# A helical minibinder for a TetR-type protein

The target is an HTH tetR-type domain-containing protein from Actinomycetota.

Target sequence: MMANGVSRGAYFDTGLDVLSDLGYGGLKLAEVCQRLGISTGSFYHYFENWPAYTRELVEHWRQVNTVRLVEWIRTEPDPRRRIDRIIDIGLNLPHGAEAAIRAWSSVDAHVYAVQAAVDKERHQILRECAFEILRNDRQAQLFADWAVYLLVGYEQATLPPDPAALEWIVSQLLDALDFDRFSSVPRS

Starting binder: SRRRSRSFIRKYFRALELKRELYKALAREQRESGSGSGDRSEKIYEALEELDDEIEKFFEALLEQV

Folding the sequences together gives this model.
């Protein structure tokens, strides 16, 4: 148990919740501390300053919502089942926090660098899995593009969340893979 | 395999949701008591620690399945 009952990780979990609720404009030291029920002075026991916290927060998001999950994806030897894992992750991501971080990346260079790394990492695992199935680099790239565009579009749209609709839409992408519809893509 | 994969991912994200709810409960308790040192606050902190341990155990067991 931490001295005030609040771990370093709690600040990150709370920061992601603030991002989801209020966007990056609402991500403030006072808001995070208020949600944790602690004084603003307590913040400085863990973090040198606000920029240090925000950099570590975005890296935490990358670790828990991409890097660690990619490690899990790779433990499945069947590439088609790996794609199922990736789709299940995409359906369950904290889409509000996802959208807030992407918006933030448009005005913050460090957040942009982390967002770019996440986009590349997610695209890469999708492309690798699809290549093992399609044995065509251009087709695999387009599968990965389509999957990433679907997630980003869903997260960025201002429409009410609709998990059932997203699941159906993703099933069309999977059908395209399963029924060899990428074969119409010109060779690279 | 897809059913097993969905069960794991659902458990993981449900654990993260439960953590969020526990933090909200903590915030309500802190507002009412004016500090984080009450008996109820301590029980919430204990529940959070147990949940963090469970999440780490999930990843440890998962990575050993290669």

All structures and binding effects described here were predicted by computation, and none was measured in a laboratory.

## The binder's two helices

The first step was S5->E + Y45->I + F59->Y, spanning both binder helices. The starting design had no reliable placement on the target, so the old residues had no known partners. The swaps were computed to be neutral. The binder remained unplaced, and the start stayed the baseline.

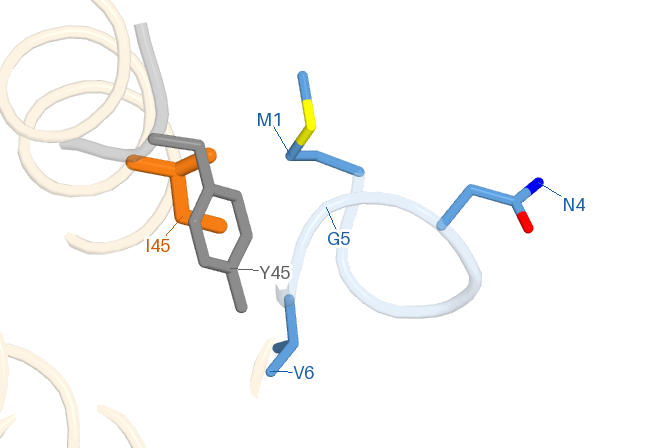
Y45->I near target N4, G5 and V6, with the old side chain in gray, the new one in orange and target residues in blue. Dashes in these pictures mark polar contacts in a single prediction; only those that persist from model to model count as bonds in the text.

Step 2 tried Q30->R + Y45->N + F59->H, again at positions without known contacts. This too made no computed difference. No convincing complex emerged, and the swaps were dropped.

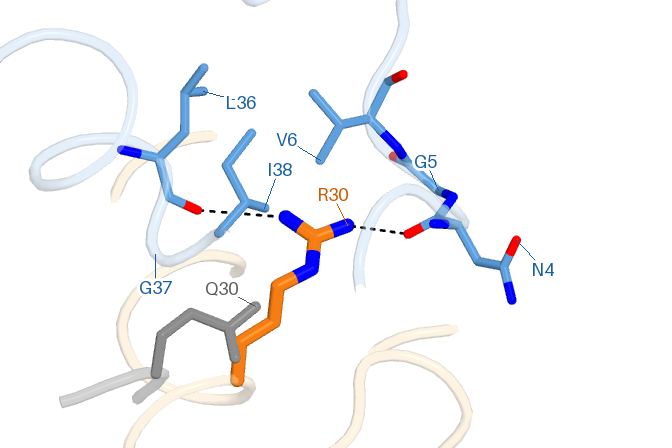
Q30->R with target V6, L36, G37 and I38.

Step 3 made the conservative swap K24->R in helix 1, where the lysine had no assignable partner. The computed effect was neutral. Arginine preserved the positive charge, the placement stayed uncertain, and the baseline was unchanged.

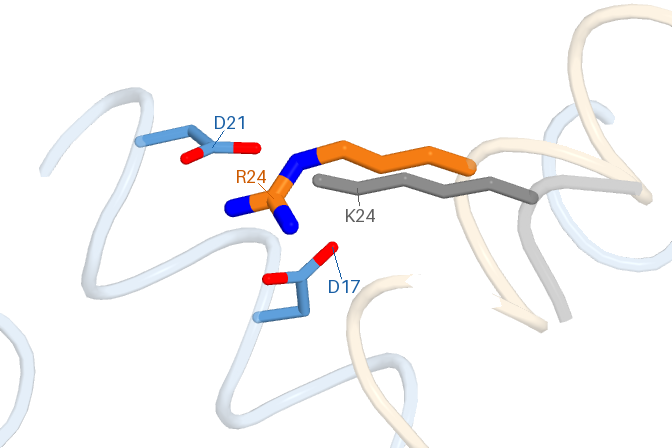
K24->R with target D17 and D21.

Step 4 took Y45->N by itself, replacing a helix 2 tyrosine with no established contact. It was computed to be favorable and became the baseline. The binder now had a credible pose, with N45 hydrogen-bonded to the backbone of target G5. A small amide may have suited that spot better than tyrosine or isoleucine. Yet the same swap had brought no gain alongside its companions in step 2, so the benefit depended on context.

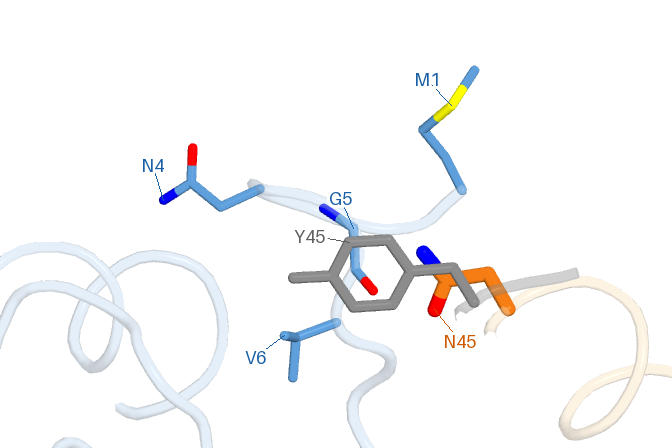
Y45->N with target M1, N4, G5 and V6.

## Around target D13, R68 and T75

Binder K19, in helix 1, formed a salt bridge with target D13, and step 5 tested K19->S. The swap was computed to be strongly unfavorable and was discarded. The pose became unreliable again. Serine is short and uncharged, so the lost pairing with the aspartate was the likely cause.

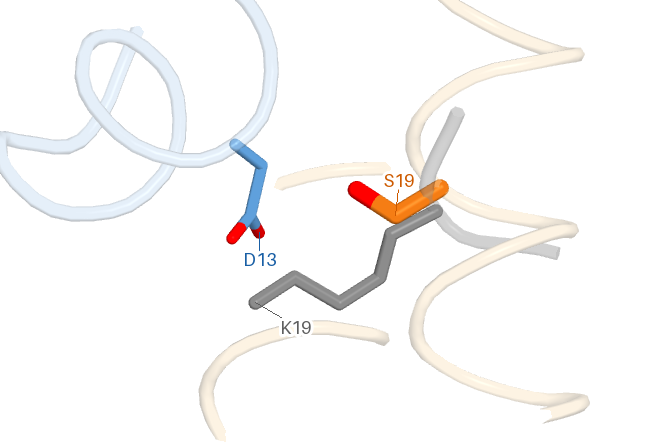
K19->S with target D13.

Step 6 combined Y12->N + Y23->Q in helix 1. Binder Y12 had hydrogen-bonded to the backbone of target V64 and rested against L69, while binder Y23 lay against target A10 and D13. The pair proved strongly unfavorable in the computation and was set aside. No dependable pose survived. Amides can form hydrogen bonds but lack tyrosine's reach and broad ring, which probably mattered, although the blame could not be divided between the positions.

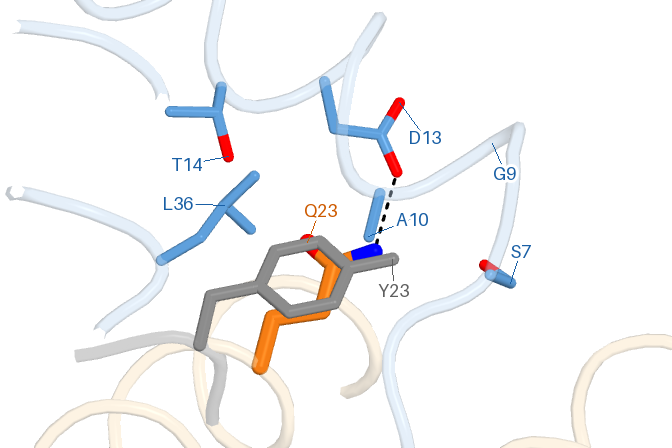
Y23->Q with target G9, A10, D13, T14 and L36.

In step 7, F59->V replaced a helix 2 ring that leaned on target R68. This was computed to be unfavorable, and the baseline held. The binder again lost its defined placement. An aromatic face can cover an arginine's long side chain, whereas valine was probably too short; it also favors helices less.

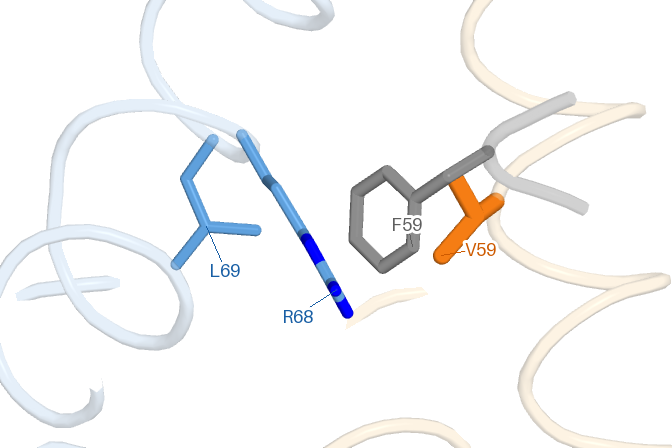
F59->V with target R68 and L69.

Step 8, L62->V, shortened a helix 2 residue that touched target W72 and T75. The computed result was essentially unchanged, and the swap was not kept. V62 retained both partners, suggesting some tolerance for size here. Binder R31 gained a hydrogen bond to the backbone of target Q34, and binder V66 reached target T75, without net benefit.

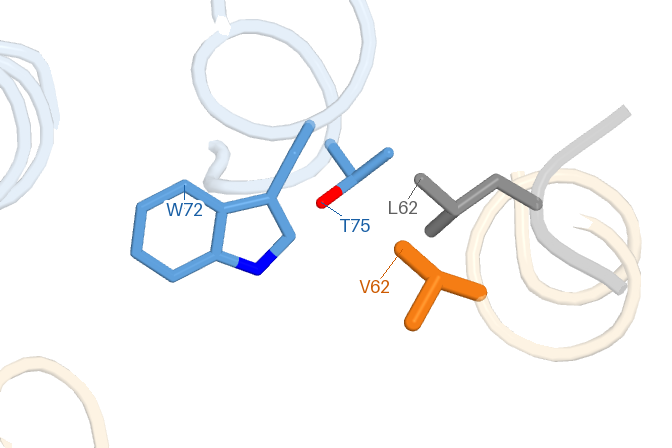
L62->V with target W72 and T75.

Binder R20, in helix 1, lay against target D17 and formed a salt bridge with it. Step 9 made the swap R20->I. It was computed to be strongly favorable and gave a new baseline. I20 nestled against target D13 and D17, while binder F13 gained contact with target L69 and P94. The compact side chain may have let helix 1 seat better, outweighing an exposed salt bridge. Binder N45 lost its hydrogen bond to target G5, so that bond was evidently dispensable.

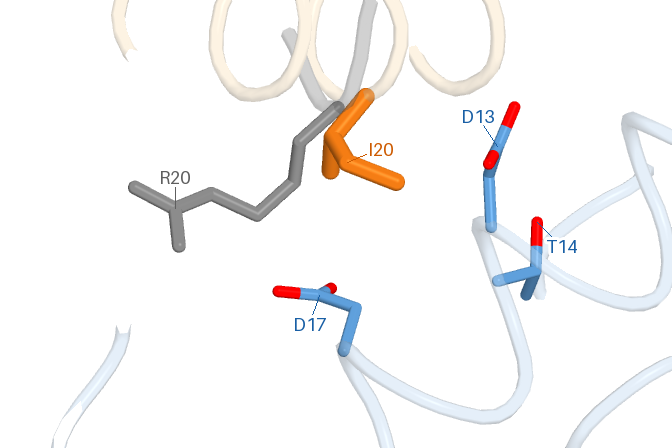
R20->I with target D13, T14 and D17.

Step 10 applied F59->V + V66->S. Binder F59 still rested on target R68, and the terminal V66 had no lasting contact. The combination came out strongly unfavorable in the computation and was dropped. V59 only grazed target R68, S66 only grazed target T75, and binder F58 lost contact with target W72. Step 7 made the missing ring the likelier cause, though serine may have contributed.

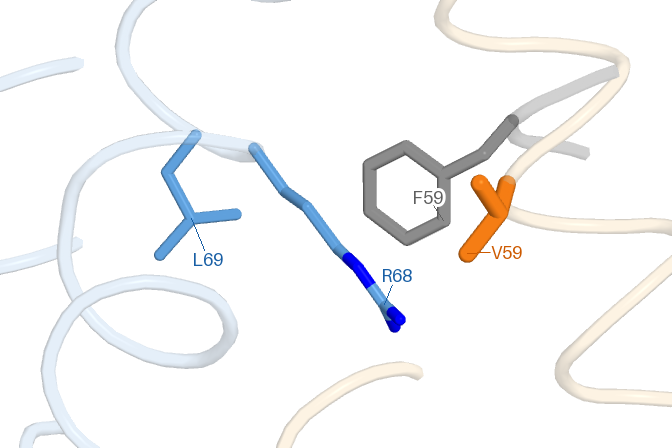
F59->V with target R68 and L69.

## Around target W72, R85 and D88

Step 11 brought S5->D + S7->A + L16->H to helix 1. Binder S5 touched target W72, while S7 and L16 had no persistent partners. Computed to be favorable, all three swaps entered the baseline. D5 kept the contact with target W72 and added packing and a salt bridge with target R85. A7 remained away from the target, and H16 brushed target D13. The new charge pair was a plausible explanation, but no swap was tested alone.

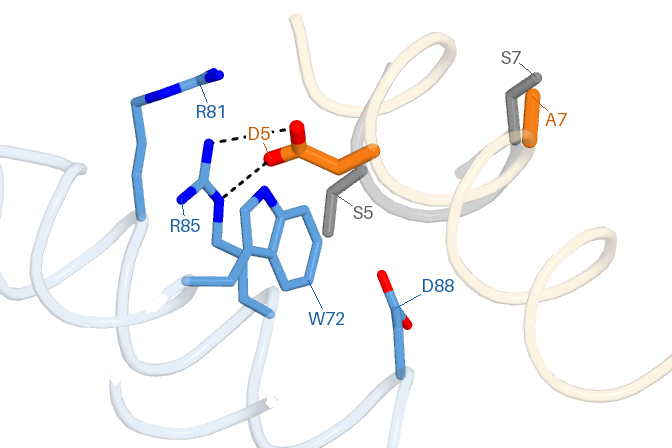
S5->D + S7->A with target W72, R81, R85 and D88.

Step 12 was D5->E + R6->E + F13->I. Binder D5 engaged target W72 and R85, binder R6 formed salt bridges with target D88 and E167, and binder F13 covered target I89, N92, L93 and P94. The set was computed to be strongly unfavorable and was rejected.

E5 kept the salt bridge to target R85 but lost its packing, E6 had no lasting contact, and I13 reached only target I89 and N92. Binder R2 lost its hold on target D84 and D88 and sat near the like-charged target R81, while binder F8 left target W72. Reversing a charge beside acidic residues and shrinking a broad hydrophobic contact could both have hurt, but their effects could not be separated.

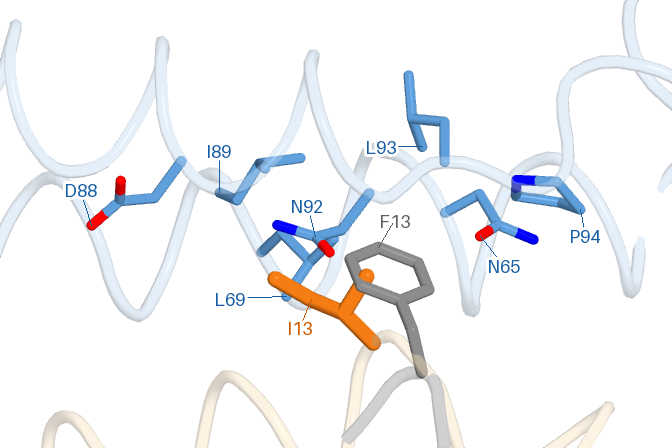
F13->I with target L69, I89, N92, L93 and P94.

Step 13 returned to binder L62, which touched target W72 and T75, with L62->M. The swap was computed to be neutral, leaving the baseline as it was. Methionine kept only the W72 contact. As with valine, a different hydrophobic side chain seemed adequate against the tryptophan.

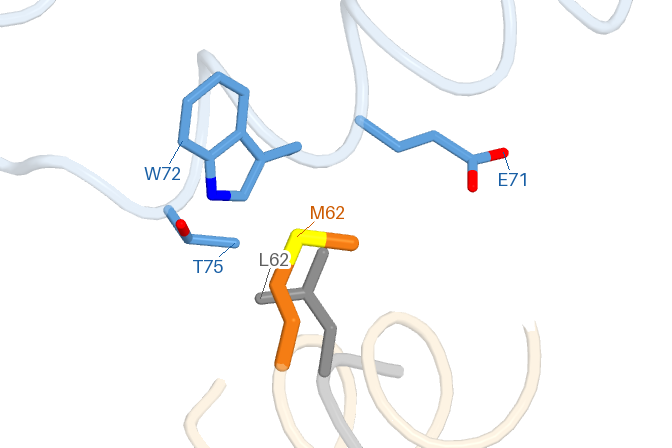
L62->M with target E71, W72 and T75.

In step 14, D5->R reversed the charge of the binder residue that touched target W72 and paired with target R85. The computed effect was strongly unfavorable, so aspartate stayed. R5 lay against target W72, D84, R85 and D88 and formed a salt bridge with D88, but binder R2 lost its salt bridges to both target aspartates. The new arginine probably competed with R2 while placing positive charge beside target R85. Touching more residues did not make a better design.

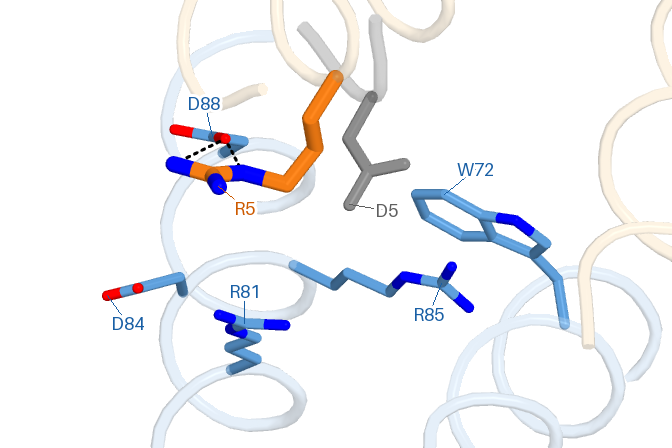
D5->R with target W72, D84, R85 and D88.

Step 15 paired I9->V + L62->M. Binder I9, in helix 1, sat among target W72, D88, I89 and N92, and binder L62 touched target W72 and T75. Together the swaps were computed to be favorable, and both joined the baseline. V9 kept all of isoleucine's partners, M62 touched target W72, and binder L63 newly reached target E71 and W72. Since L62->M alone had been neutral, the gain pointed to valine or to the combination. A slightly smaller side chain may have let the helices settle closer to the target.

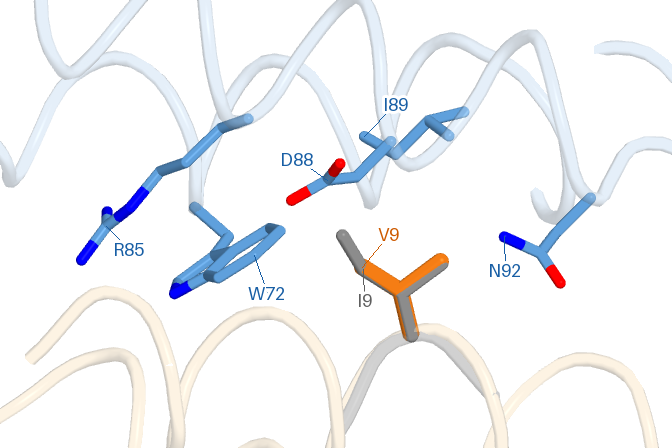
I9->V with target W72, D88, I89 and N92.

## Around target D13, L36 and R68

Step 16 tried K19->S + A27->G + F59->V. These binder residues had respectively paired with target D13, touched target L36 and rested on target R68. The trio was computed to be strongly unfavorable and was not adopted.

The pose shifted, leaving S19 and V59 with only glancing contact and G27 with nothing stable. Binder H16 and Y23 left target D13 for target V64 and V6 respectively, and binder K24 formed a salt bridge with target D17. The result agreed with the separate losses from K19->S and F59->V. Glycine may also have loosened helix 1, but its share was unknown.

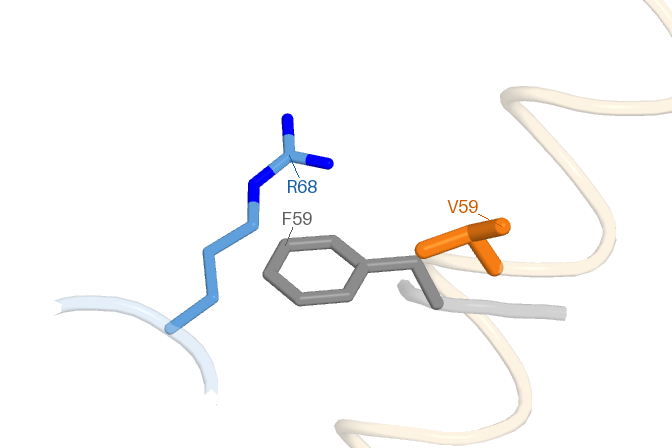
F59->V with target R68, with the old binder laid onto the new pose.

## What the target wants from a binder

The best design came from step 15 and carried S5->D + S7->A + I9->V + L16->H + R20->I + Y45->N + L62->M. It was computed to be far more favorable than the start and had a confidently predicted interface.

Final binder: SRRRDRAFVRKYFRAHELKIELYKALAREQRESGSGSGDRSEKINEALEELDDEIEKFFEAMLEQV

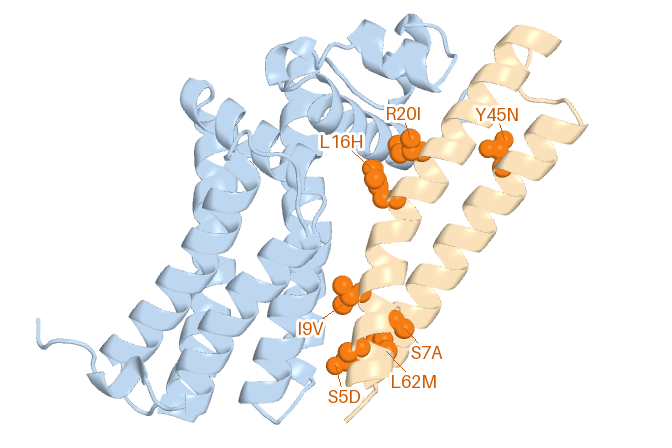
The whole final complex, with the target in pale blue, the binder in pale orange and side chains that differ from the start as orange spheres.

The predictions favored an interface carried mainly by helix 1. At its start, they favored binder R2 and R6 near target D84 and D88, with an aspartate at binder position 5 facing target R85. Next came hydrophobic packing: binder F8 and a compact V9 against target W72, and the rings of binder Y12 and F13 over the patch around target L69. Farther along, binder K19 and Y23 engaged target D13, and isoleucine was preferred to arginine at binder position 20.

On helix 2, the predictions favored phenylalanine at binder position 59 against target R68, which also paired with binder E56. Binder position 62 accepted leucine, valine or methionine against target W72. Asparagine at binder position 45 helped establish a pose, although its hydrogen bond did not persist.

The clearest swaps to avoid were D5->R, K19->S and F59->V, each computed to be unfavorable alone. The predictions also argued against an acid at binder position 6 and against losing the rings at binder positions 12, 13 and 23, though that evidence came only from combined swaps.